A minibinder against a cyanobacterial DUF2007 domain-containing protein

The target, a DUF2007 domain-containing protein from Cyanobacteriota, or possibly one domain of it: MSWITLRTTAMRWEAELMEQVLAAHGIPARIVDLGLTSYMGMGSPAALQVQSAHQWAARLLLSPIEEELESAD

The starting minibinder, of 88 residues: SMSKKQEELLIKKLKLLIEVFSGDYSEEEKKEKLKEFFGDDEEYDEFKEHMKDKGFKDALKQIKESLKKDHPRLAQLIAEFIEVIENQ

Predicted structure:
Amino acid sequence: MSWITLRTTAMRWEAELMEQVLAAHGIPARIVDLGLTSYMGMGSPAALQVQSAHQWAARLLLSPIEEELESAD
Amino acid sequence: SMSKKQEELLIKKLKLLIEVFSGDYSEEEKKEKLKEFFGDDEEYDEFKEHMKDKGFKDALKQIKESLKKDHPRLAQLIAEFIEVIENQ
Repeated sequence: MSWITLRTTAMRWEAELMEQVLAAHGIPARIVDLGLTSYMGMGSPAALQVQSAHQWAARLLLSPIEEELESAD
Repeated sequence: SMSKKQEELLIKKLKLLIEVFSGDYSEEEKKEKLKEFFGDDEEYDEFKEHMKDKGFKDALKQIKESLKKDHPRLAQLIAEFIEVIENQ
């Protein structure tokens, strides 16, 4: 079993949204709190992790969500 | 659930992947056509190795099954991409 970091997020809720999408489609995922103090208390950075064999299937599935988050400024 | 906009974006990506890996393109042409999907040539090469992995195909089958009821066009495209992978 090899977990890899698919991406990091500045806010934990972003990783939770992506985890929920992956889970809805049968892709196991987990969230690791990065444990770093964010300046001014503005975030809870997190790593979204998947199994290495699922990396590209997960990237494909999440790509529309990532594009929407990026375009929202 | 998946919005219509999200579904159409995935349909476009799957159609591109199917075209590239079922067509008669050079490696240079494949990399150029997929440059928006892969950040660099190393990721493209890694993806090509990944396509041989049973776990990747199993994940695609899981996603297809989850989409069959509400997004049958997308599920059908995933099935087509699995066929393309199996012919590599």

The site on the target is largely helical. It combines nonpolar side chains, including I27, W56, A57, L60, L61 and P64, with polar ones such as H25, H54, R59, S63, E67 and E68. The binder meets it mainly with helices 1, 3 and 4. All structures and binding outcomes here are computational estimates, and none has been measured. Each round is compared with the template, the best design up to that point.

Round 1 makes A59->F in binder helix 4, where alanine rests against target H54. The substitution is predicted to destabilize the complex severely. No reliable bound arrangement emerges, perhaps because the ring needs more room than this spot offers.

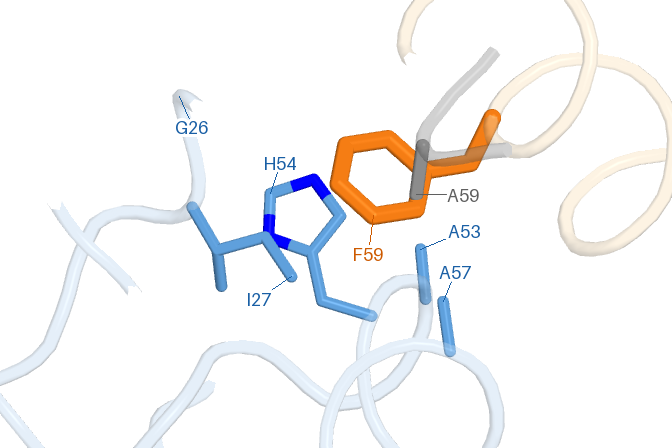
Binder A59->F, with the old side chain in gray, the new in orange, and target G26, I27, A53, H54 and A57 in blue. Each close-up shows one of several predicted models, with close polar atoms joined by dashes; only those that persist from model to model count as bonds in the text.

Round 2 combines L10->F, D53->E and I63->V. The leucine touches target L60 and P64, the aspartate grazes target A53, and the isoleucine sits among target I27, A57 and L61. The set is predicted to be highly damaging, and the binder cannot be placed with confidence. Crowding by phenylalanine or looser packing by valine could be responsible.

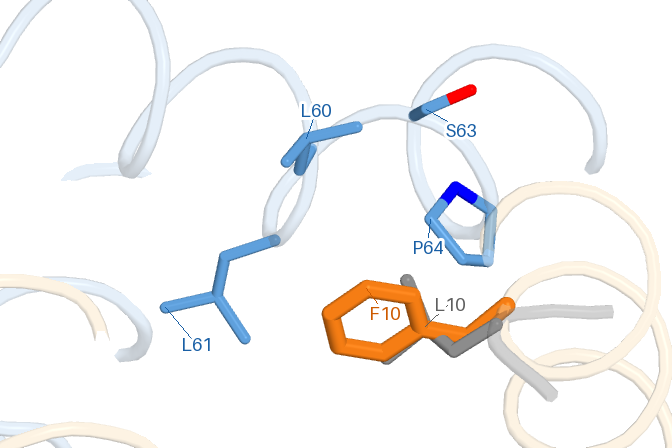
Binder L10->F beside target L60, L61, S63 and P64.

Round 3 introduces G39->K in a binder loop that has no lasting contact with the target. It is predicted to stabilize the complex and enters the template. Lysine makes no lasting contact either, so the interface does not explain the gain.

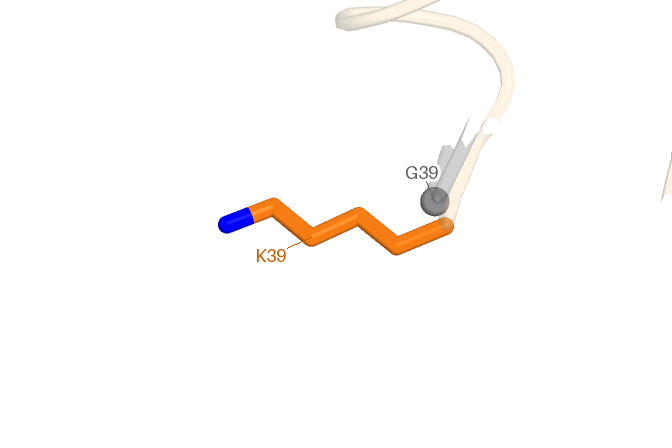
Binder G39->K, with no target residue near enough to draw.

Round 4 tries E46->A in helix 3, replacing a glutamate that does not consistently touch the target. The prediction is that this is damaging, and glutamate stays. Alanine is equally uninvolved, which leaves the cause unclear.

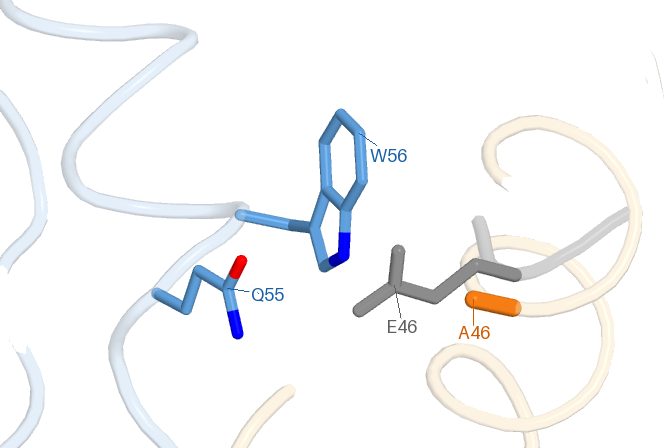
Binder E46->A near target Q55 and W56.

In round 5, H50->A replaces a helix 3 histidine that lies against target A53 and W56 and hydrogen bonds to the A53 backbone. The change is predicted to be advantageous and is kept. Alanine retains only the contact with W56. A small side chain may fit beside the bulky indole well enough to outweigh the lost hydrogen bond.

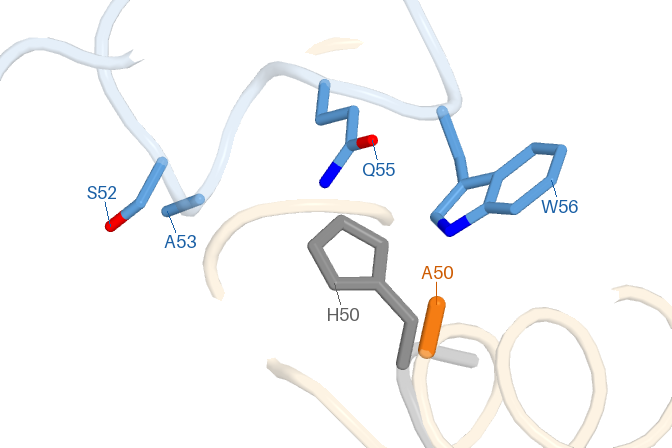
Binder H50->A with target S52, A53, Q55 and W56.

Round 6 makes L14->M in helix 1, where leucine just brushes target L60. Predicted stability is essentially unchanged, and the template stands. Methionine has no steady contact, while binder L17 takes over from binder L10 against target L60, an exchange that may balance out.

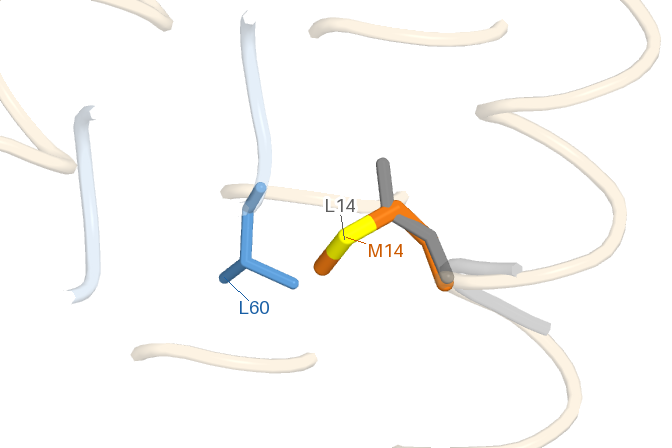
Binder L14->M near target L60.

Round 7 tests Q62->F in helix 4, where glutamine leans on target loop residue G26. It is predicted to be tolerated, without benefit, and is not adopted. The ring meets the same glycine, which presumably offers little extra surface to bury.

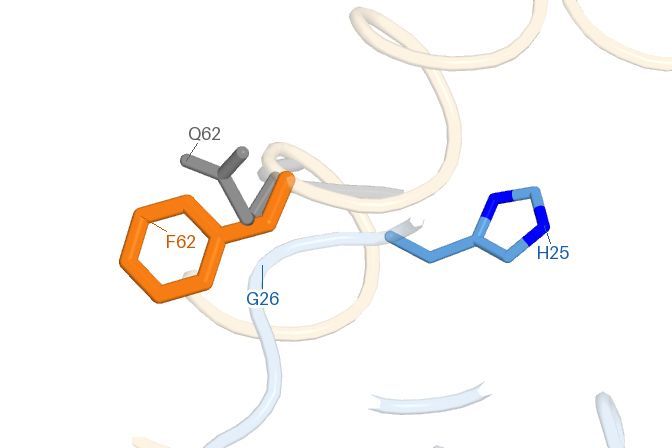
Binder Q62->F beside target H25 and G26.

Round 8 applies K13->Q to a helix 1 lysine that touches target S63. This is predicted to destabilize the complex, so lysine remains. Glutamine does hydrogen bond to S63, but the positive charge may matter more, since lysine pairs with target E67 in the starting model.

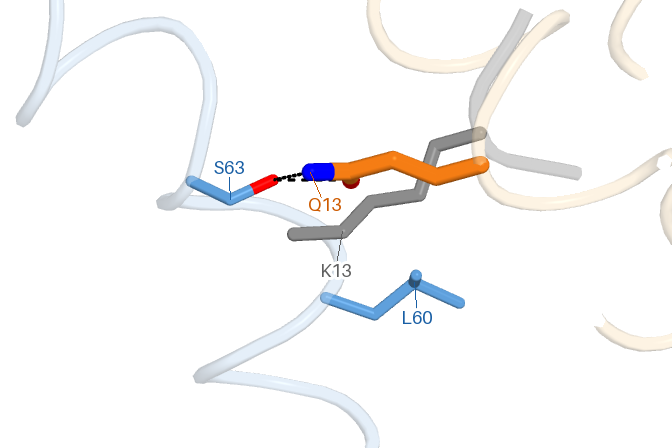
Binder K13->Q with target L60 and S63.

Round 9 joins L9->P, E43->K and I63->M. The leucine contacts target P64, the glutamate touches target W56 and forms a salt bridge with target R59, and the isoleucine meets target I27, A57 and L61. A large destabilization is predicted. All three replacements keep their packing partners, but binder K43 puts a positive charge beside target R59, and binder A59 loses target H54. Charge repulsion and a helix-distorting proline are both plausible causes, though the effects cannot be separated.

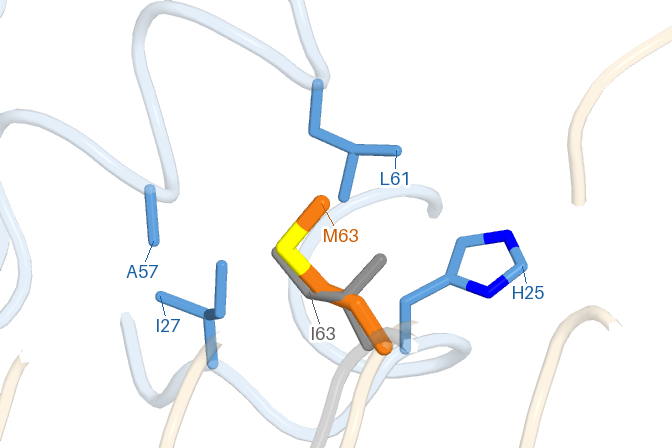
Binder I63->M among target H25, I27, A57 and L61.

Round 10 brings L9->K, Q62->R and L67->F, at residues touching target P64, G26 and H25, respectively. Together they are predicted to stabilize the complex, and all three join the template. Lysine still meets P64, arginine hydrogen bonds to the G26 backbone, and phenylalanine spans target H25 and L61. The new bond and the broader nonpolar contact may both help, but no single substitution can be credited.

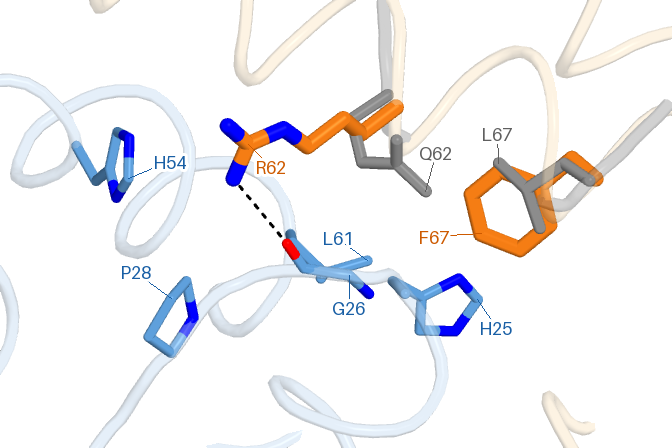
Binder Q62->R and L67->F with target H25, G26, P28, H54 and L61.

Round 11 makes H71->R at a loop position without a steady partner on the target. The predicted effect is neutral, and histidine is retained. Arginine finds no partner either, which probably accounts for this.

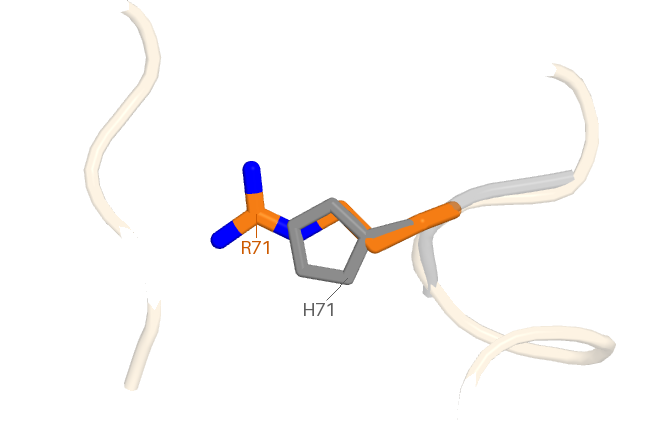
Binder H71->R, with no target residue in drawing range.

Round 12 combines F47->W, I63->S and S66->L. The phenylalanine lies against target W56, the isoleucine covers target I27, A57 and L61, and the serine touches and hydrogen bonds to target H25. The combination is predicted to be severely damaging and yields no dependable model of the complex. Likely contributors include a small polar residue facing a nonpolar patch and leucine's lack of a hydrogen-bonding side chain.

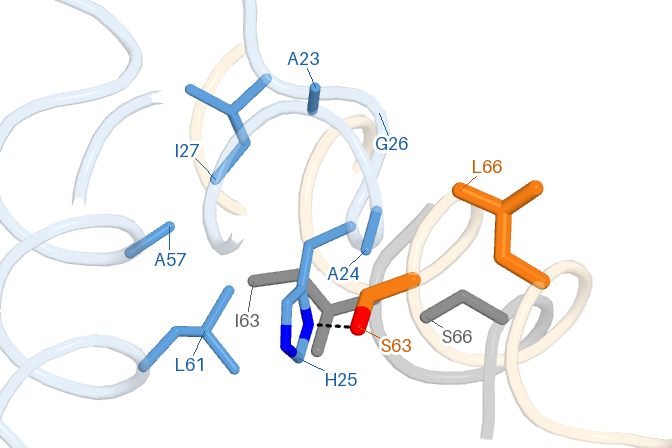
Binder I63->S and S66->L near target H25, I27, A57 and L61.

Round 13 introduces D53->L, G55->V and F56->E around the start of helix 4. The aspartate grazes target A53, and the glycine grazes target A53 and H54. The phenylalanine contacts target W56 and A57 and shares a backbone hydrogen bond with target A53. These changes are predicted to destabilize the complex greatly. Leucine has no steady contact, but valine reaches A53, glutamate bonds to the backbone of target Q55 and W56, and further contacts appear nearby. These may fail to repay the cost of putting a charge where an aromatic ring covered nonpolar surface.

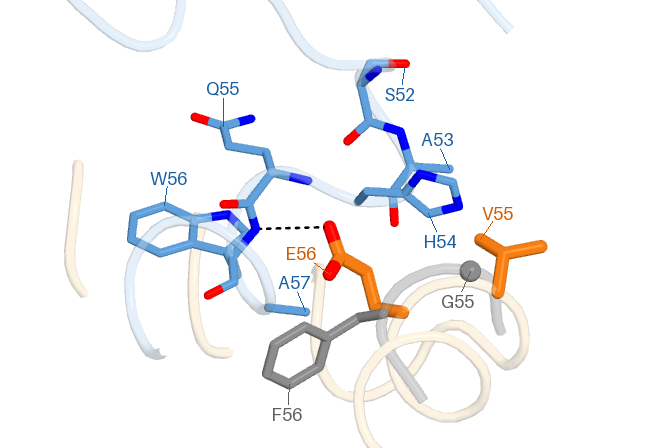
Binder F56->E and G55->V with target A53, H54, Q55, W56 and A57.

Round 14 tries K54->Q, at a helix 4 lysine with no persistent target contact. It is predicted to make little difference and is not carried forward. Glutamine also stays out of the interface, and a hydrogen bond from binder R62 to target H54 appears without evident benefit.

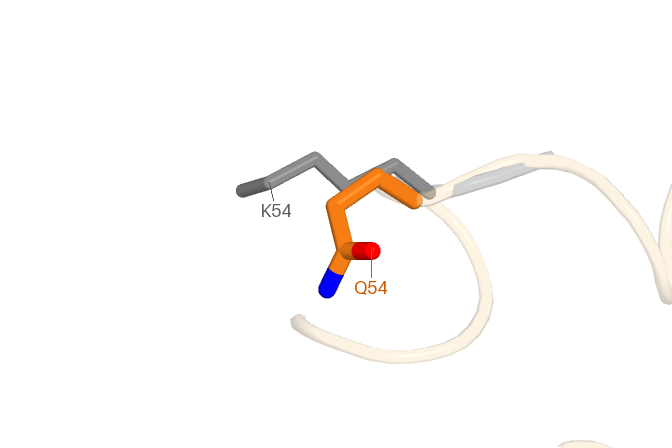
Binder K54->Q, with no target residue close enough to show.

In round 15, V20->A shortens a helix 1 side chain that does not steadily engage the target. The substitution is predicted to be tolerated but brings no gain, so valine stays. Alanine is likewise unengaged, suggesting that the position matters little to recognition.

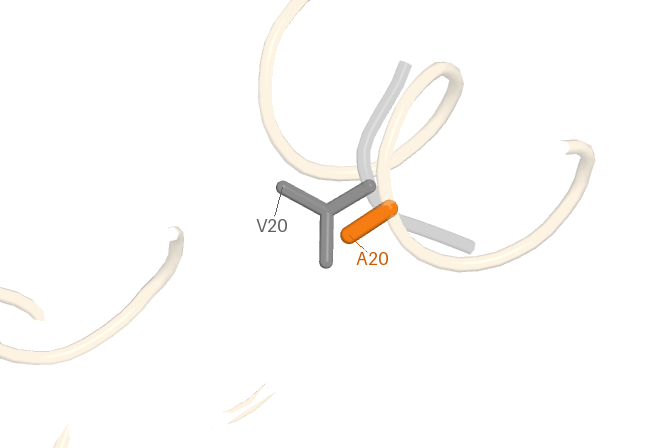
Binder V20->A, too far from the target for its residues to be drawn.

Round 16 groups M2->L, Y44->F and E46->S. The methionine skims target L61, the tyrosine has no regular contact, and the glutamate now just reaches target W56. Predicted stability stays about level, and the template is unchanged. Leucine and phenylalanine make no steady contact, while serine touches W56 and hydrogen bonds to it. That bond might explain why serine fares better here than alanine did, although the accompanying substitutions cloud the comparison.

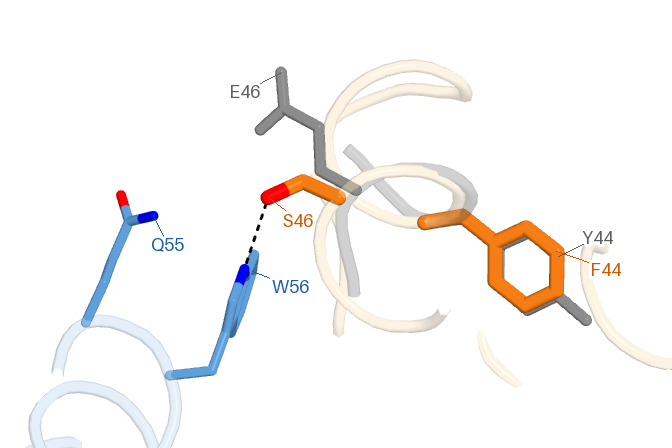
Binder E46->S and Y44->F near target Q55 and W56.

Round 17 makes G55->M on its own, at the glycine that lightly touches target A53 and H54. It is predicted to be damaging and is dropped. Methionine reaches target M1 and A53, and binder R62 bonds to target H54. However, binder K13, A59 and I63 lose their respective contacts with target S63, H54 and A57, so the added bulk probably shifts the binder on its site.

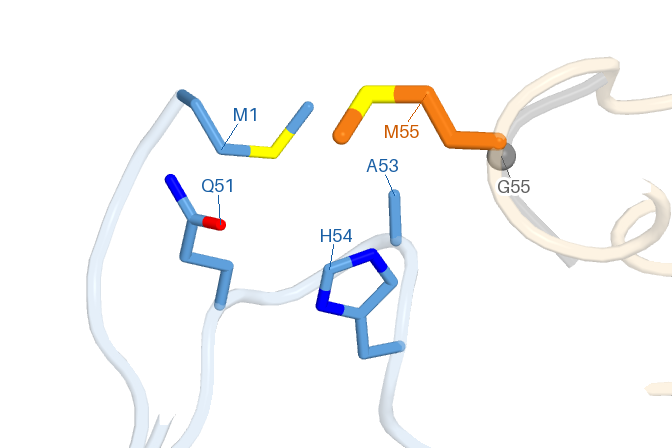
Binder G55->M with target M1, Q51, A53 and H54.

The best design is the template from round 10, which carries L9->K, G39->K, H50->A, Q62->R and L67->F and is predicted to form a far more stable complex than the starting binder. Its sequence is: SMSKKQEEKLIKKLKLLIEVFSGDYSEEEKKEKLKEFFKDDEEYDEFKEAMKDKGFKDALKRIKESFKKDHPRLAQLIAEFIEVIENQ

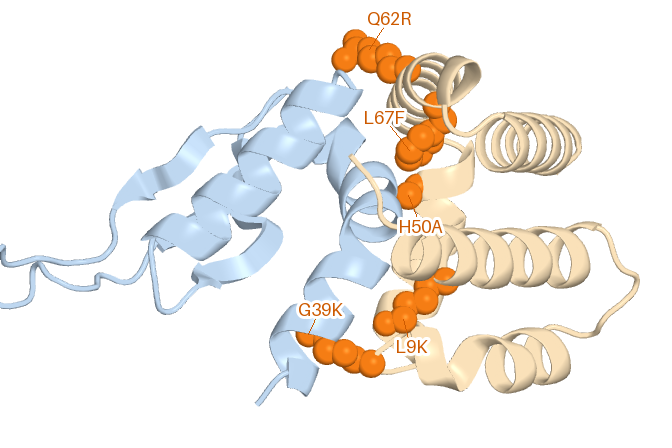
The final complex, with the target in pale blue, the binder in pale orange and the substituted side chains as orange spheres.

For this target, the predictions favor a close-fitting nonpolar core. Binder F38, F47, F56 and a small A50 surround target W56, while binder L10 and L17 cover target L60. Binder I63 meets target I27, A57 and L61, and binder F67 extends the packing across target H25 and L61. Every design that replaces I63 fares much worse, though always with other substitutions present.

Around that core, the favored design has complementary polar groups: binder E43 for target R59, binder K13 for target S63 and E67, and hydrogen bonds from binder Q6, R62 and S66 to target E68, the G26 backbone and H25, respectively. The predictions also prefer lysine to glycine at binder position 39 and glutamate to alanine at 46, for reasons the contacts do not reveal. They disfavor bulk at binder positions 55 and 59 and loss of the charge at 13. Less certainly, because the evidence comes from combined substitutions, they argue against proline in helix 1, a positive charge facing target R59, and polar replacements for binder F56 or I63.